Editing a nanobody against an abortive infection family protein

The target is an abortive infection family protein from Gammaproteobacteria, possibly a single domain of it: MADADSLLVSSGAPSVIDRIHTAMHGFLKAACKEAGVILPEGATLTQTYKALRTQHPALKLLGEHDGEIGRILASFAAVLDALNTLRNHGSVAHPNDKLIEVAEGSLVVNATRTIFHYLSQKLSL

Starting nanobody, numbered sequentially along the chain: QVQLQESGGGLVQAGGSLRLSCAASGSNFRIRIGGWYRQAPGKQREFVAISVRDYTEYAGSVKGRFTISRDNAKNTVYLQMNSLEPEDTAVYYCNVFDYYGDYWGQGTQVTVSA

The predicted pose of the binder on its target:
Amino acid sequence: MADADSLLVSSGAPSVIDRIHTAMHGFLKAACKEAGVILPEGATLTQTYKALRTQHPALKLLGEHDGEIGRILASFAAVLDALNTLRNHGSVAHPNDKLIEVAEGSLVVNATRTIFHYLSQKLSL
Amino acid sequence: QVQLQESGGGLVQAGGSLRLSCAASGSNFRIRIGGWYRQAPGKQREFVAISVRDYTEYAGSVKGRFTISRDNAKNTVYLQMNSLEPEDTAVYYCNVFDYYGDYWGQGTQVTVSA
């Protein structure tokens, strides 16, 4: 039923970006708490992910064994950083000829869901 | 097919309490991230609370008065609302988020009279 495109249209752009940002940030904080990872006060979405990645045994060990896996984990950071930037700037990033379209918004939302799913399975959450 | 059913809204006097429920139904669906949002007339929908396993977070305006909780056996998320104030008047929406989708209930009205 619901996919990212449908929810973007029905809920409005800022509310979808806010919701997925809040959900992902909360999820990463929960993972950090469970693993005993100490976060800086006011940690952003990306800061929370990086702390988790470098300190959680399942993620730290994985990246240490394979440079390609390390690159995948770094790609997750870039996706989350983009989400955080979009959320902080409201609905549209830079003034250009066009606003963020449904396809681009859907891309960010779906990529974030993929990261959530992977981490949920990897960390048994 | 995931469907969310909110219940527990109504009219209550200031200082009173209500407990909202959001039950998820659908084959093999389990709530992993559950949350509550609210929308007062003429305003944008705003965050109220979220639960992710043992982590909870609240909007500053409700912290200390509202408590989110879950019953995994009933696949239900709750919002206990105490010390209600007139500014809490809104339609309250359950939001469930996971890999498969972003699901909303239809909303339940909460009206707090002075």

All structures and binding effects here come from computed models of the complex, not from measurements.

1. What happens when the nanobody takes E57Y in CDR2 and G101Q in CDR3? Result: The pair is predicted to diminish binding greatly, so the starting design stays. Glu57 forms a salt bridge with target Lys29 that tyrosine cannot make, while Gly101 only grazes target Ala2 and Arg113. Lost charge or added bulk could matter, but the edited complex cannot be modelled reliably.

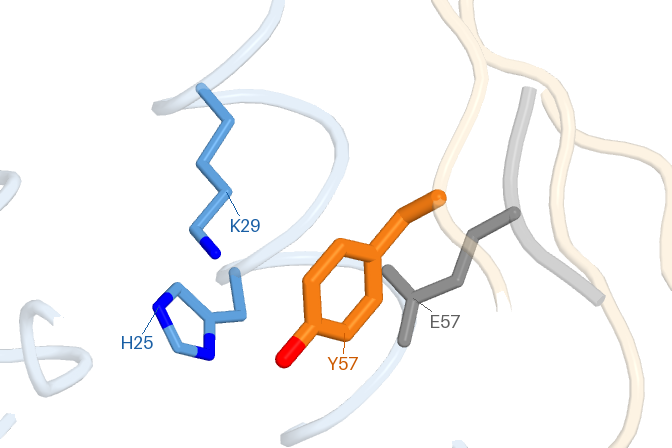
E57Y near target His25 and Lys29, with the old side chain gray, the new one orange and target residues blue. In every panel, a dashed line is a polar contact in that particular model; only those that persist from model to model count as bonds in the text.

2. How do R53K and D54G, both in CDR2, affect the starting design? Result: Binding is predicted to stay about the same, and neither edit is kept. Lys53 rests against target Leu125, as arginine does, and adds a salt bridge to target Glu34. Position 54 merely brushes target Lys33 either way. The extra charge pair brings no evident net benefit.

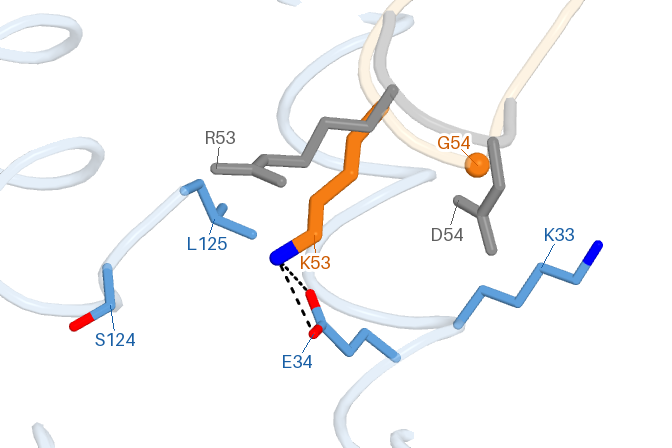
R53K and D54G with target Lys33, Glu34, Ser124 and Leu125.

3. What about I33V in CDR1 with Y55F in CDR2? Result: This design is predicted to boost binding greatly and becomes the best design so far. The smaller Val33 still meets target Ala23 and Phe116. Phe55 stays against target Gly26 and Lys29, giving up tyrosine's hydrogen bond to Lys29 and its contact with Ala30.

Elsewhere, nanobody Arg53 reaches target Phe27 and Asn95 gains a hydrogen bond to target Arg19, while Arg32 loses its bond to the target's Leu125 backbone. Trimming these side chains may let the nanobody settle better, though neither edit can be credited alone.

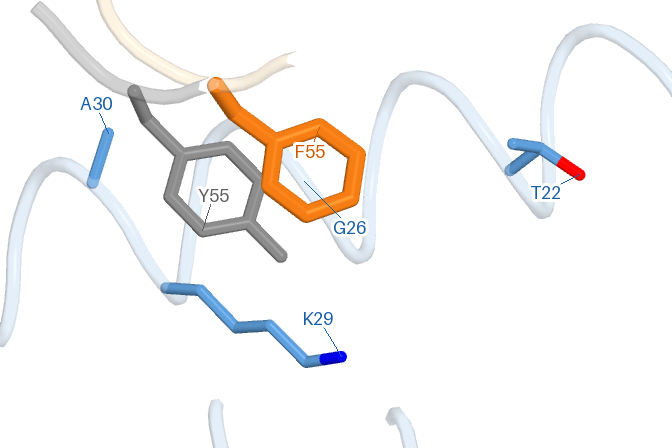
Y55F with target Thr22, Gly26, Lys29 and Ala30.

4. What follows from D54Y and F55N in CDR2? Result: A large drop in binding is predicted, and both edits are discarded. Replacing Asp54 removes a negative charge near target Glu34, but the small, polar Asn55 offers little of the flat surface that phenylalanine lays over target Gly26 and Lys29. That explanation is tentative, since no dependable binding arrangement emerges.

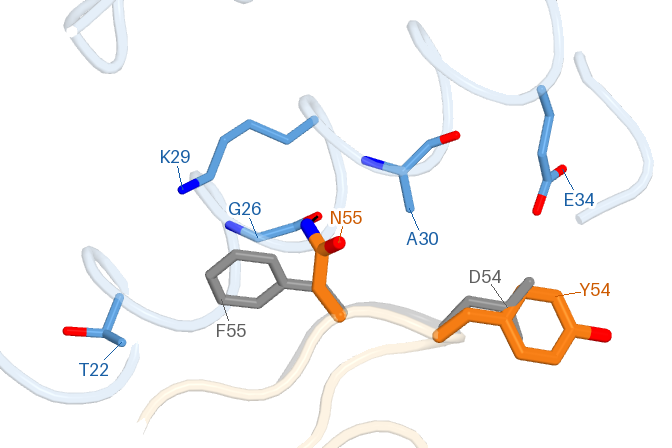
F55N and D54Y with target Gly26, Lys29, Ala30 and Glu34.

5. How does the best design so far respond to Y99F and Y100G in CDR3? Result: The edits are predicted to diminish binding sharply and are dropped. Phe99 still lies against target Phe116 and His117 but loses tyrosine's packing and hydrogen bond with Ser120. Gly100 forfeits a hydrogen bond to target His117, and the bond from Asn95 to target Arg19 also goes. New contacts, including a salt bridge from Glu57 to target Lys29, apparently cannot compensate.

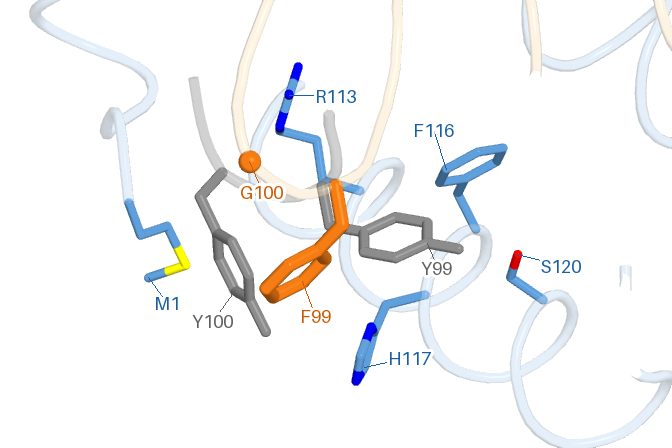
Y99F and Y100G with target Arg113, Phe116, His117 and Ser120.

6. What do the CDR3 edits Y99Q and D102E do? Result: They are predicted to diminish binding, so neither is carried forward. Glu102 preserves the salt bridge to target Arg19. Gln99 touches target His117 and makes a backbone hydrogen bond with it, but no longer reaches Phe116 or Ser120. The nanobody shifts, and Asn95 loses its bond to target Arg19. Glutamine may cover this patch less well than a ring.

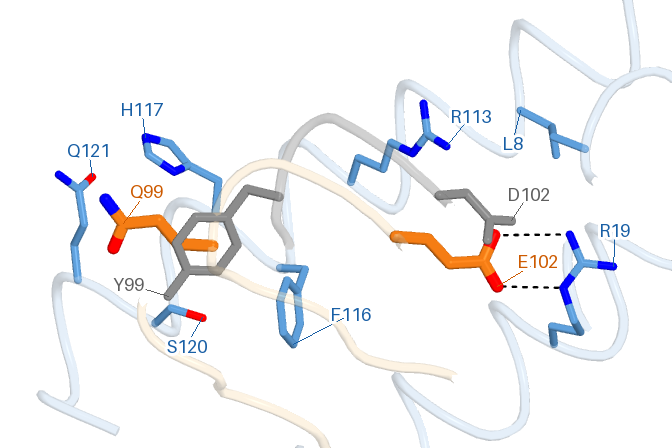
Y99Q and D102E with target Arg19, Phe116, His117 and Ser120.

7. What if R53K in CDR2 is paired with N95S in CDR3? Result: The pairing is predicted to diminish binding greatly and is set aside. Lys53 keeps the salt bridge to target Glu34 but leaves Phe27 and Leu125. The shorter Ser95 loses asparagine's hydrogen bond to target Arg19, and as the nanobody shifts, Tyr99 comes off target Phe116 and Ser120. R53K is tolerated in design 2, so suspicion falls on N95S, although the backgrounds differ.

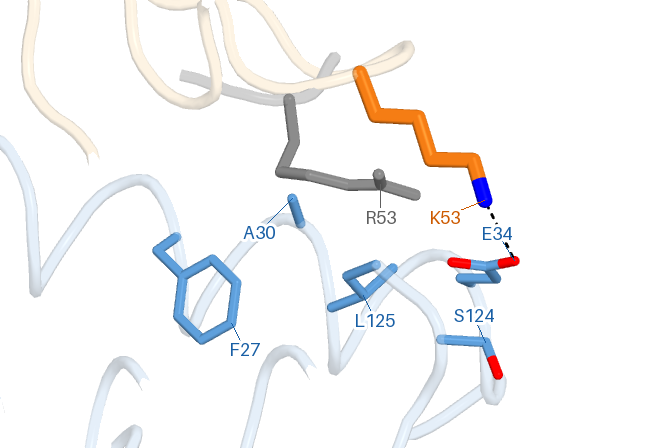
R53K with target Phe27, Glu34 and Leu125.

8. What is the effect of R32K in CDR1 with E57S in CDR2? Result: These edits are predicted to boost binding, giving a new best design so far. Arg32 leans on target Phe116 and Glu57 just skims target Thr22, whereas neither replacement holds a steady contact. The contacts do not explain the gain.

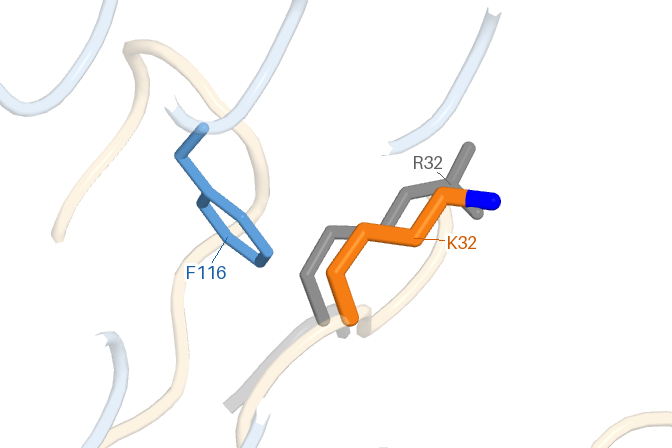
R32K beside target Phe116.

9. How does this design fare with R53S in CDR2 and Y99K in CDR3? Result: Predicted binding falls steeply, and the edits are not kept. Serine cannot reproduce Arg53's salt bridge to target Glu34. Lysine replaces the ring lying across target Phe116, His117 and Ser120 and may bring a positive charge near Arg113. With no trustworthy model of the complex, the cause is uncertain.

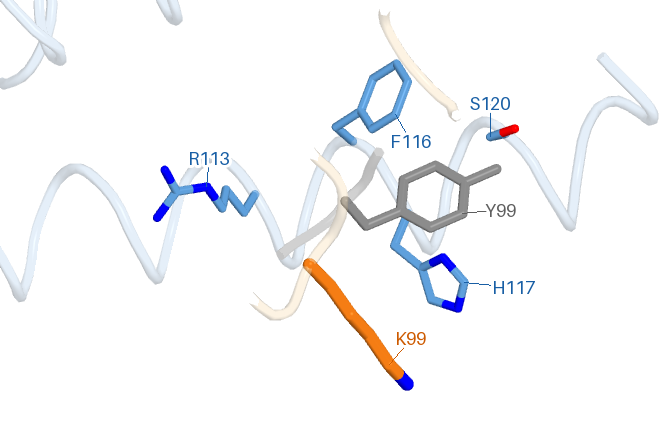
Y99K with target Arg113, Phe116, His117 and Ser120.

10. What comes of V52L in CDR2 with N95D in CDR3? Result: Together they are predicted to diminish binding greatly, leaving design 8 in place. Val52 nestles among target Ala23, Gly26, Phe27 and Phe116, where leucine may be too long. Aspartate could in principle pair with target Arg19, to which Asn95 hydrogen-bonds, but the model finds no convincing placement for this nanobody.

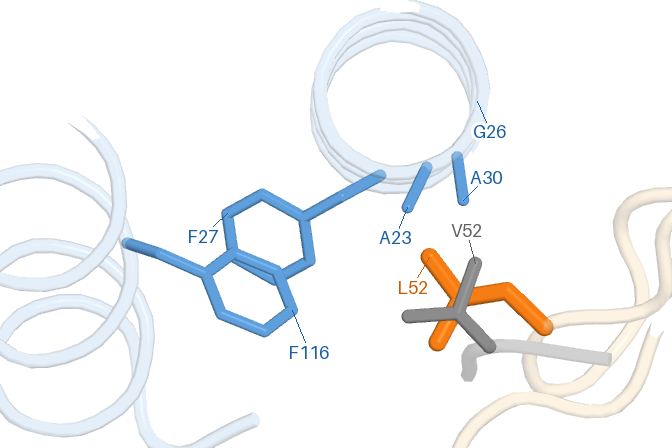
V52L with target Ala23, Gly26, Phe27 and Phe116.

11. What happens with K32D in CDR1 and G101V in CDR3? Result: The prediction is much weaker binding, so both are rejected. Neither Lys32 nor Gly101 touches the target consistently, and the edited complex is too uncertain to interpret. Glycine permits backbone shapes that valine resists, so CDR3 may be distorted, but the charge reversal could also contribute.

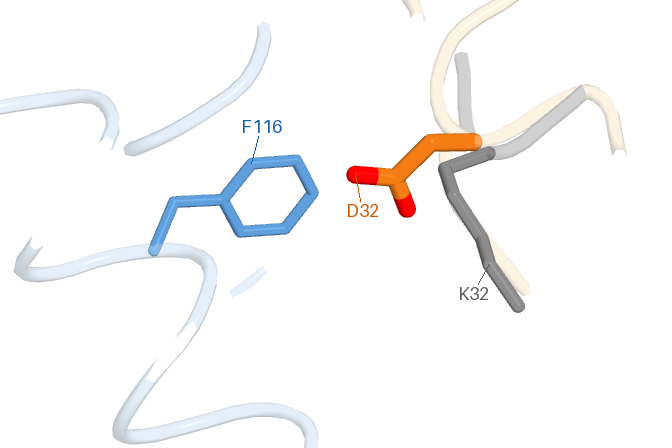
K32D near target Phe116, with the variant laid onto the earlier design's pose.

12. What about D54G in CDR2 alongside Y103M in CDR3? Result: This combination is predicted to diminish binding markedly and is dropped. Gly54 removes the like charge near target Glu34, and position 103 has no steady target contact before or after. Yet Tyr99 loses its backbone hydrogen bond to target Arg113, and Tyr100 loses its hold on target Arg113 and His117. As D54G is tolerated in design 2, Tyr103 may help support the loop.

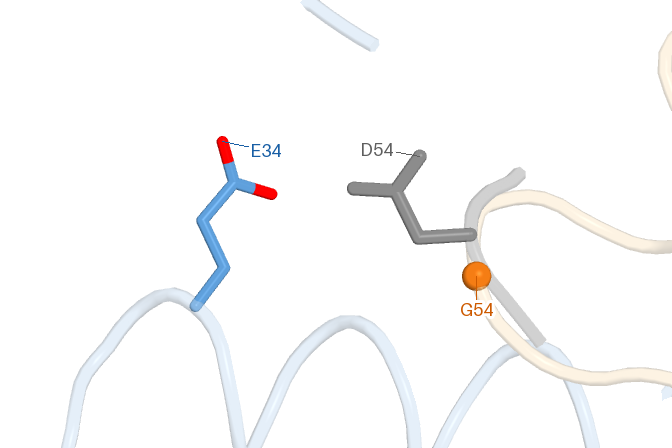
D54G near target Glu34.

13. How do Y99F and Y103F in CDR3 compare with the best design so far? Result: They are predicted to diminish binding greatly, and both tyrosines stay. Phe99 still covers target Phe116, His117 and Ser120, but the backbone hydrogen bond to Arg113 disappears. Phe103 remains out of steady contact, while Asn95 loses packing against target Arg19 and Tyr100 against target Arg113. Removing the hydroxyls may subtly reposition CDR3.

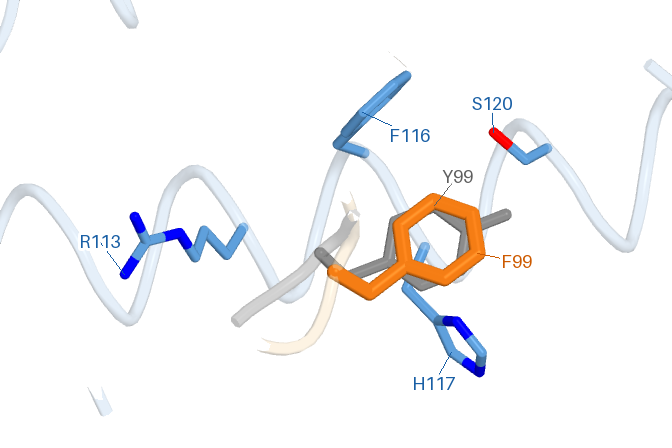
Y99F with target Arg113, Phe116, His117 and Ser120.

14. What do I50F and R53F bring to CDR2? Result: A large loss of binding is predicted, and neither is retained. Ile50 sits against target Thr22 and Ala23, where a ring may not fit. Phe53 cannot make arginine's salt bridge to target Glu34. Crowding is plausible, but there is no reliable structure to show it.

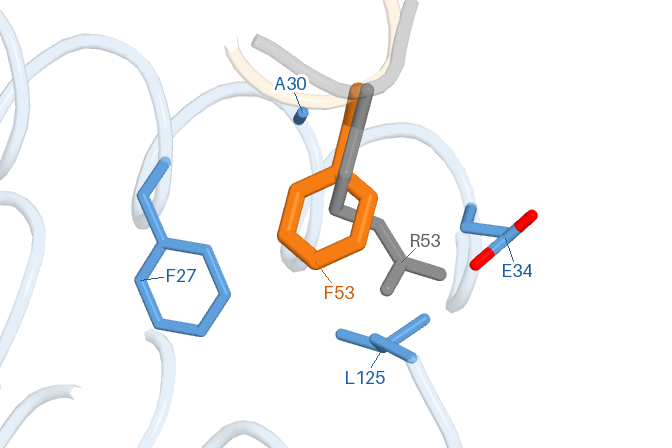
R53F with target Phe27, Ala30, Glu34 and Leu125.

15. What follows from V52D and F55L in CDR2? Result: The design is predicted to diminish binding severely and is discarded. Aspartate would put a charge into valine's largely nonpolar niche by target Ala23, Phe27 and Phe116, and leucine lacks the flat face that Phe55 presents to target Gly26. Either could be costly, and the nanobody's placement is unresolved.

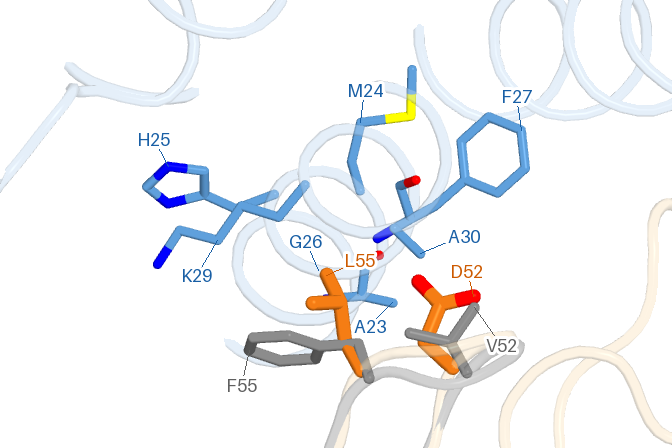
V52D and F55L with target Ala23, Gly26, Phe27 and Lys29, the variant laid onto the earlier design's pose.

16. What is the effect of F55T in CDR2 with D102R in CDR3? Result: These edits are predicted to diminish binding greatly, so design 8 stands. Asp102 forms salt bridges with target Arg19 and Arg113, both of which would be expected to repel arginine. Threonine also removes the ring over target Gly26 and Lys29. No credible complex is obtained.

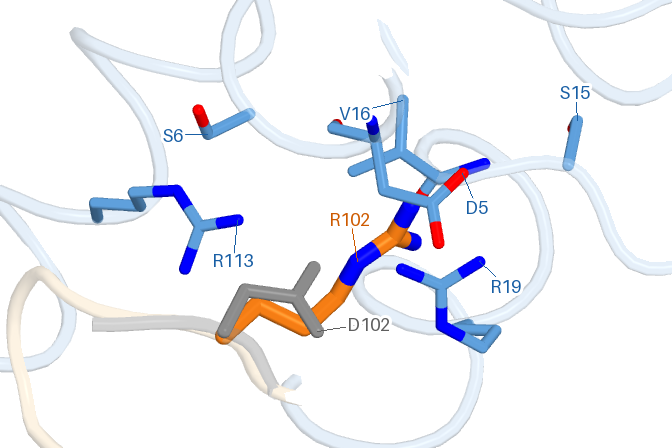
D102R with target Arg19 and Arg113, the variant laid onto the earlier design's pose.

17. What happens with I50Q and R53A in CDR2? Result: The pair is predicted to boost binding, and both edits are kept. Gln50 retains isoleucine's packing on target Thr22 and Ala23 and adds hydrogen bonds to the backbone of Arg19 and Ala23, which may explain the gain. Ala53 only grazes target Phe27 and Ala30, so the salt bridge to Glu34 appears dispensable, and its loss alone is unlikely to explain designs 9 and 14.

In CDR3, Phe97 gains contact with target Arg19, and Asp98 and Tyr100 gain backbone hydrogen bonds to target Arg113. That arginine loses its salt bridge with Asp102 and its packing with Tyr100.

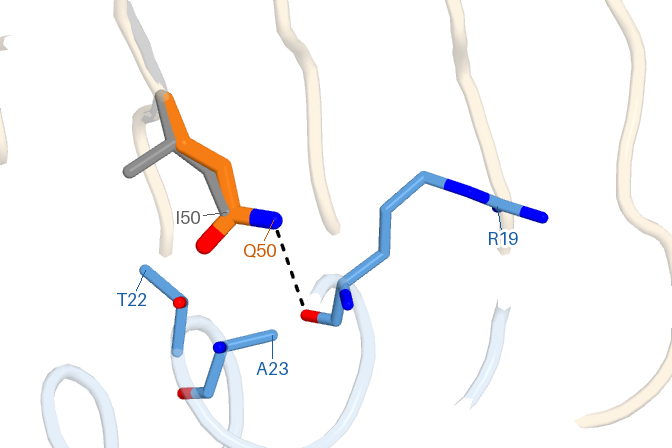
I50Q with target Arg19, Thr22 and Ala23.

Design 17 is the best overall, carrying R32K, I33V, I50Q, R53A, Y55F and E57S. Its interface is modelled with confidence, and it is predicted to bind far better than the starting nanobody.

Final sequence: QVQLQESGGGLVQAGGSLRLSCAASGSNFRIKVGGWYRQAPGKQREFVAQSVADFTSYAGSVKGRFTISRDNAKNTVYLQMNSLEPEDTAVYYCNVFDYYGDYWGQGTQVTVSA

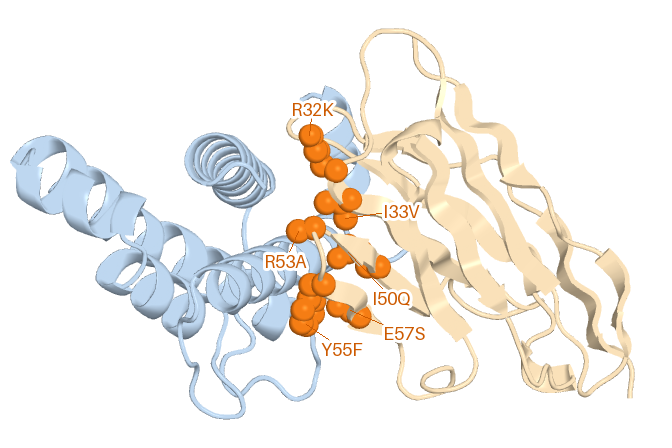
The final complex, with the target pale blue, the nanobody pale orange and side chains that differ from the start as orange spheres.

What does this target want from a binder? The predictions favor close cover of its helical surface around Ala23, Gly26, Phe27 and Phe116. On the nanobody, that means compact valines at 33 and 52, phenylalanine at 55, and a glutamine at 50 that both packs and hydrogen-bonds to the target backbone.

They also favor surrounding target Arg19 with the nanobody's polar Asn95, acidic Asp102 and aromatic Tyr37, Phe97 and Trp104. Nanobody Tyr99 and Tyr100 supply rings and hydrogen bonds around target His117 and Ser120, while backbone hydrogen bonds from residues 98 to 101 hold target Arg113. Salt bridges to target Lys29 and Glu34 appear optional.

The predictions argue against a ring at nanobody position 50, extra bulk or charge at 52, a nonaromatic residue at 55, a positive charge at 102, and replacing Asn95, Tyr99, Tyr100, Gly101 or Tyr103. Because every edit comes paired with another, these preferences for single positions remain inferences.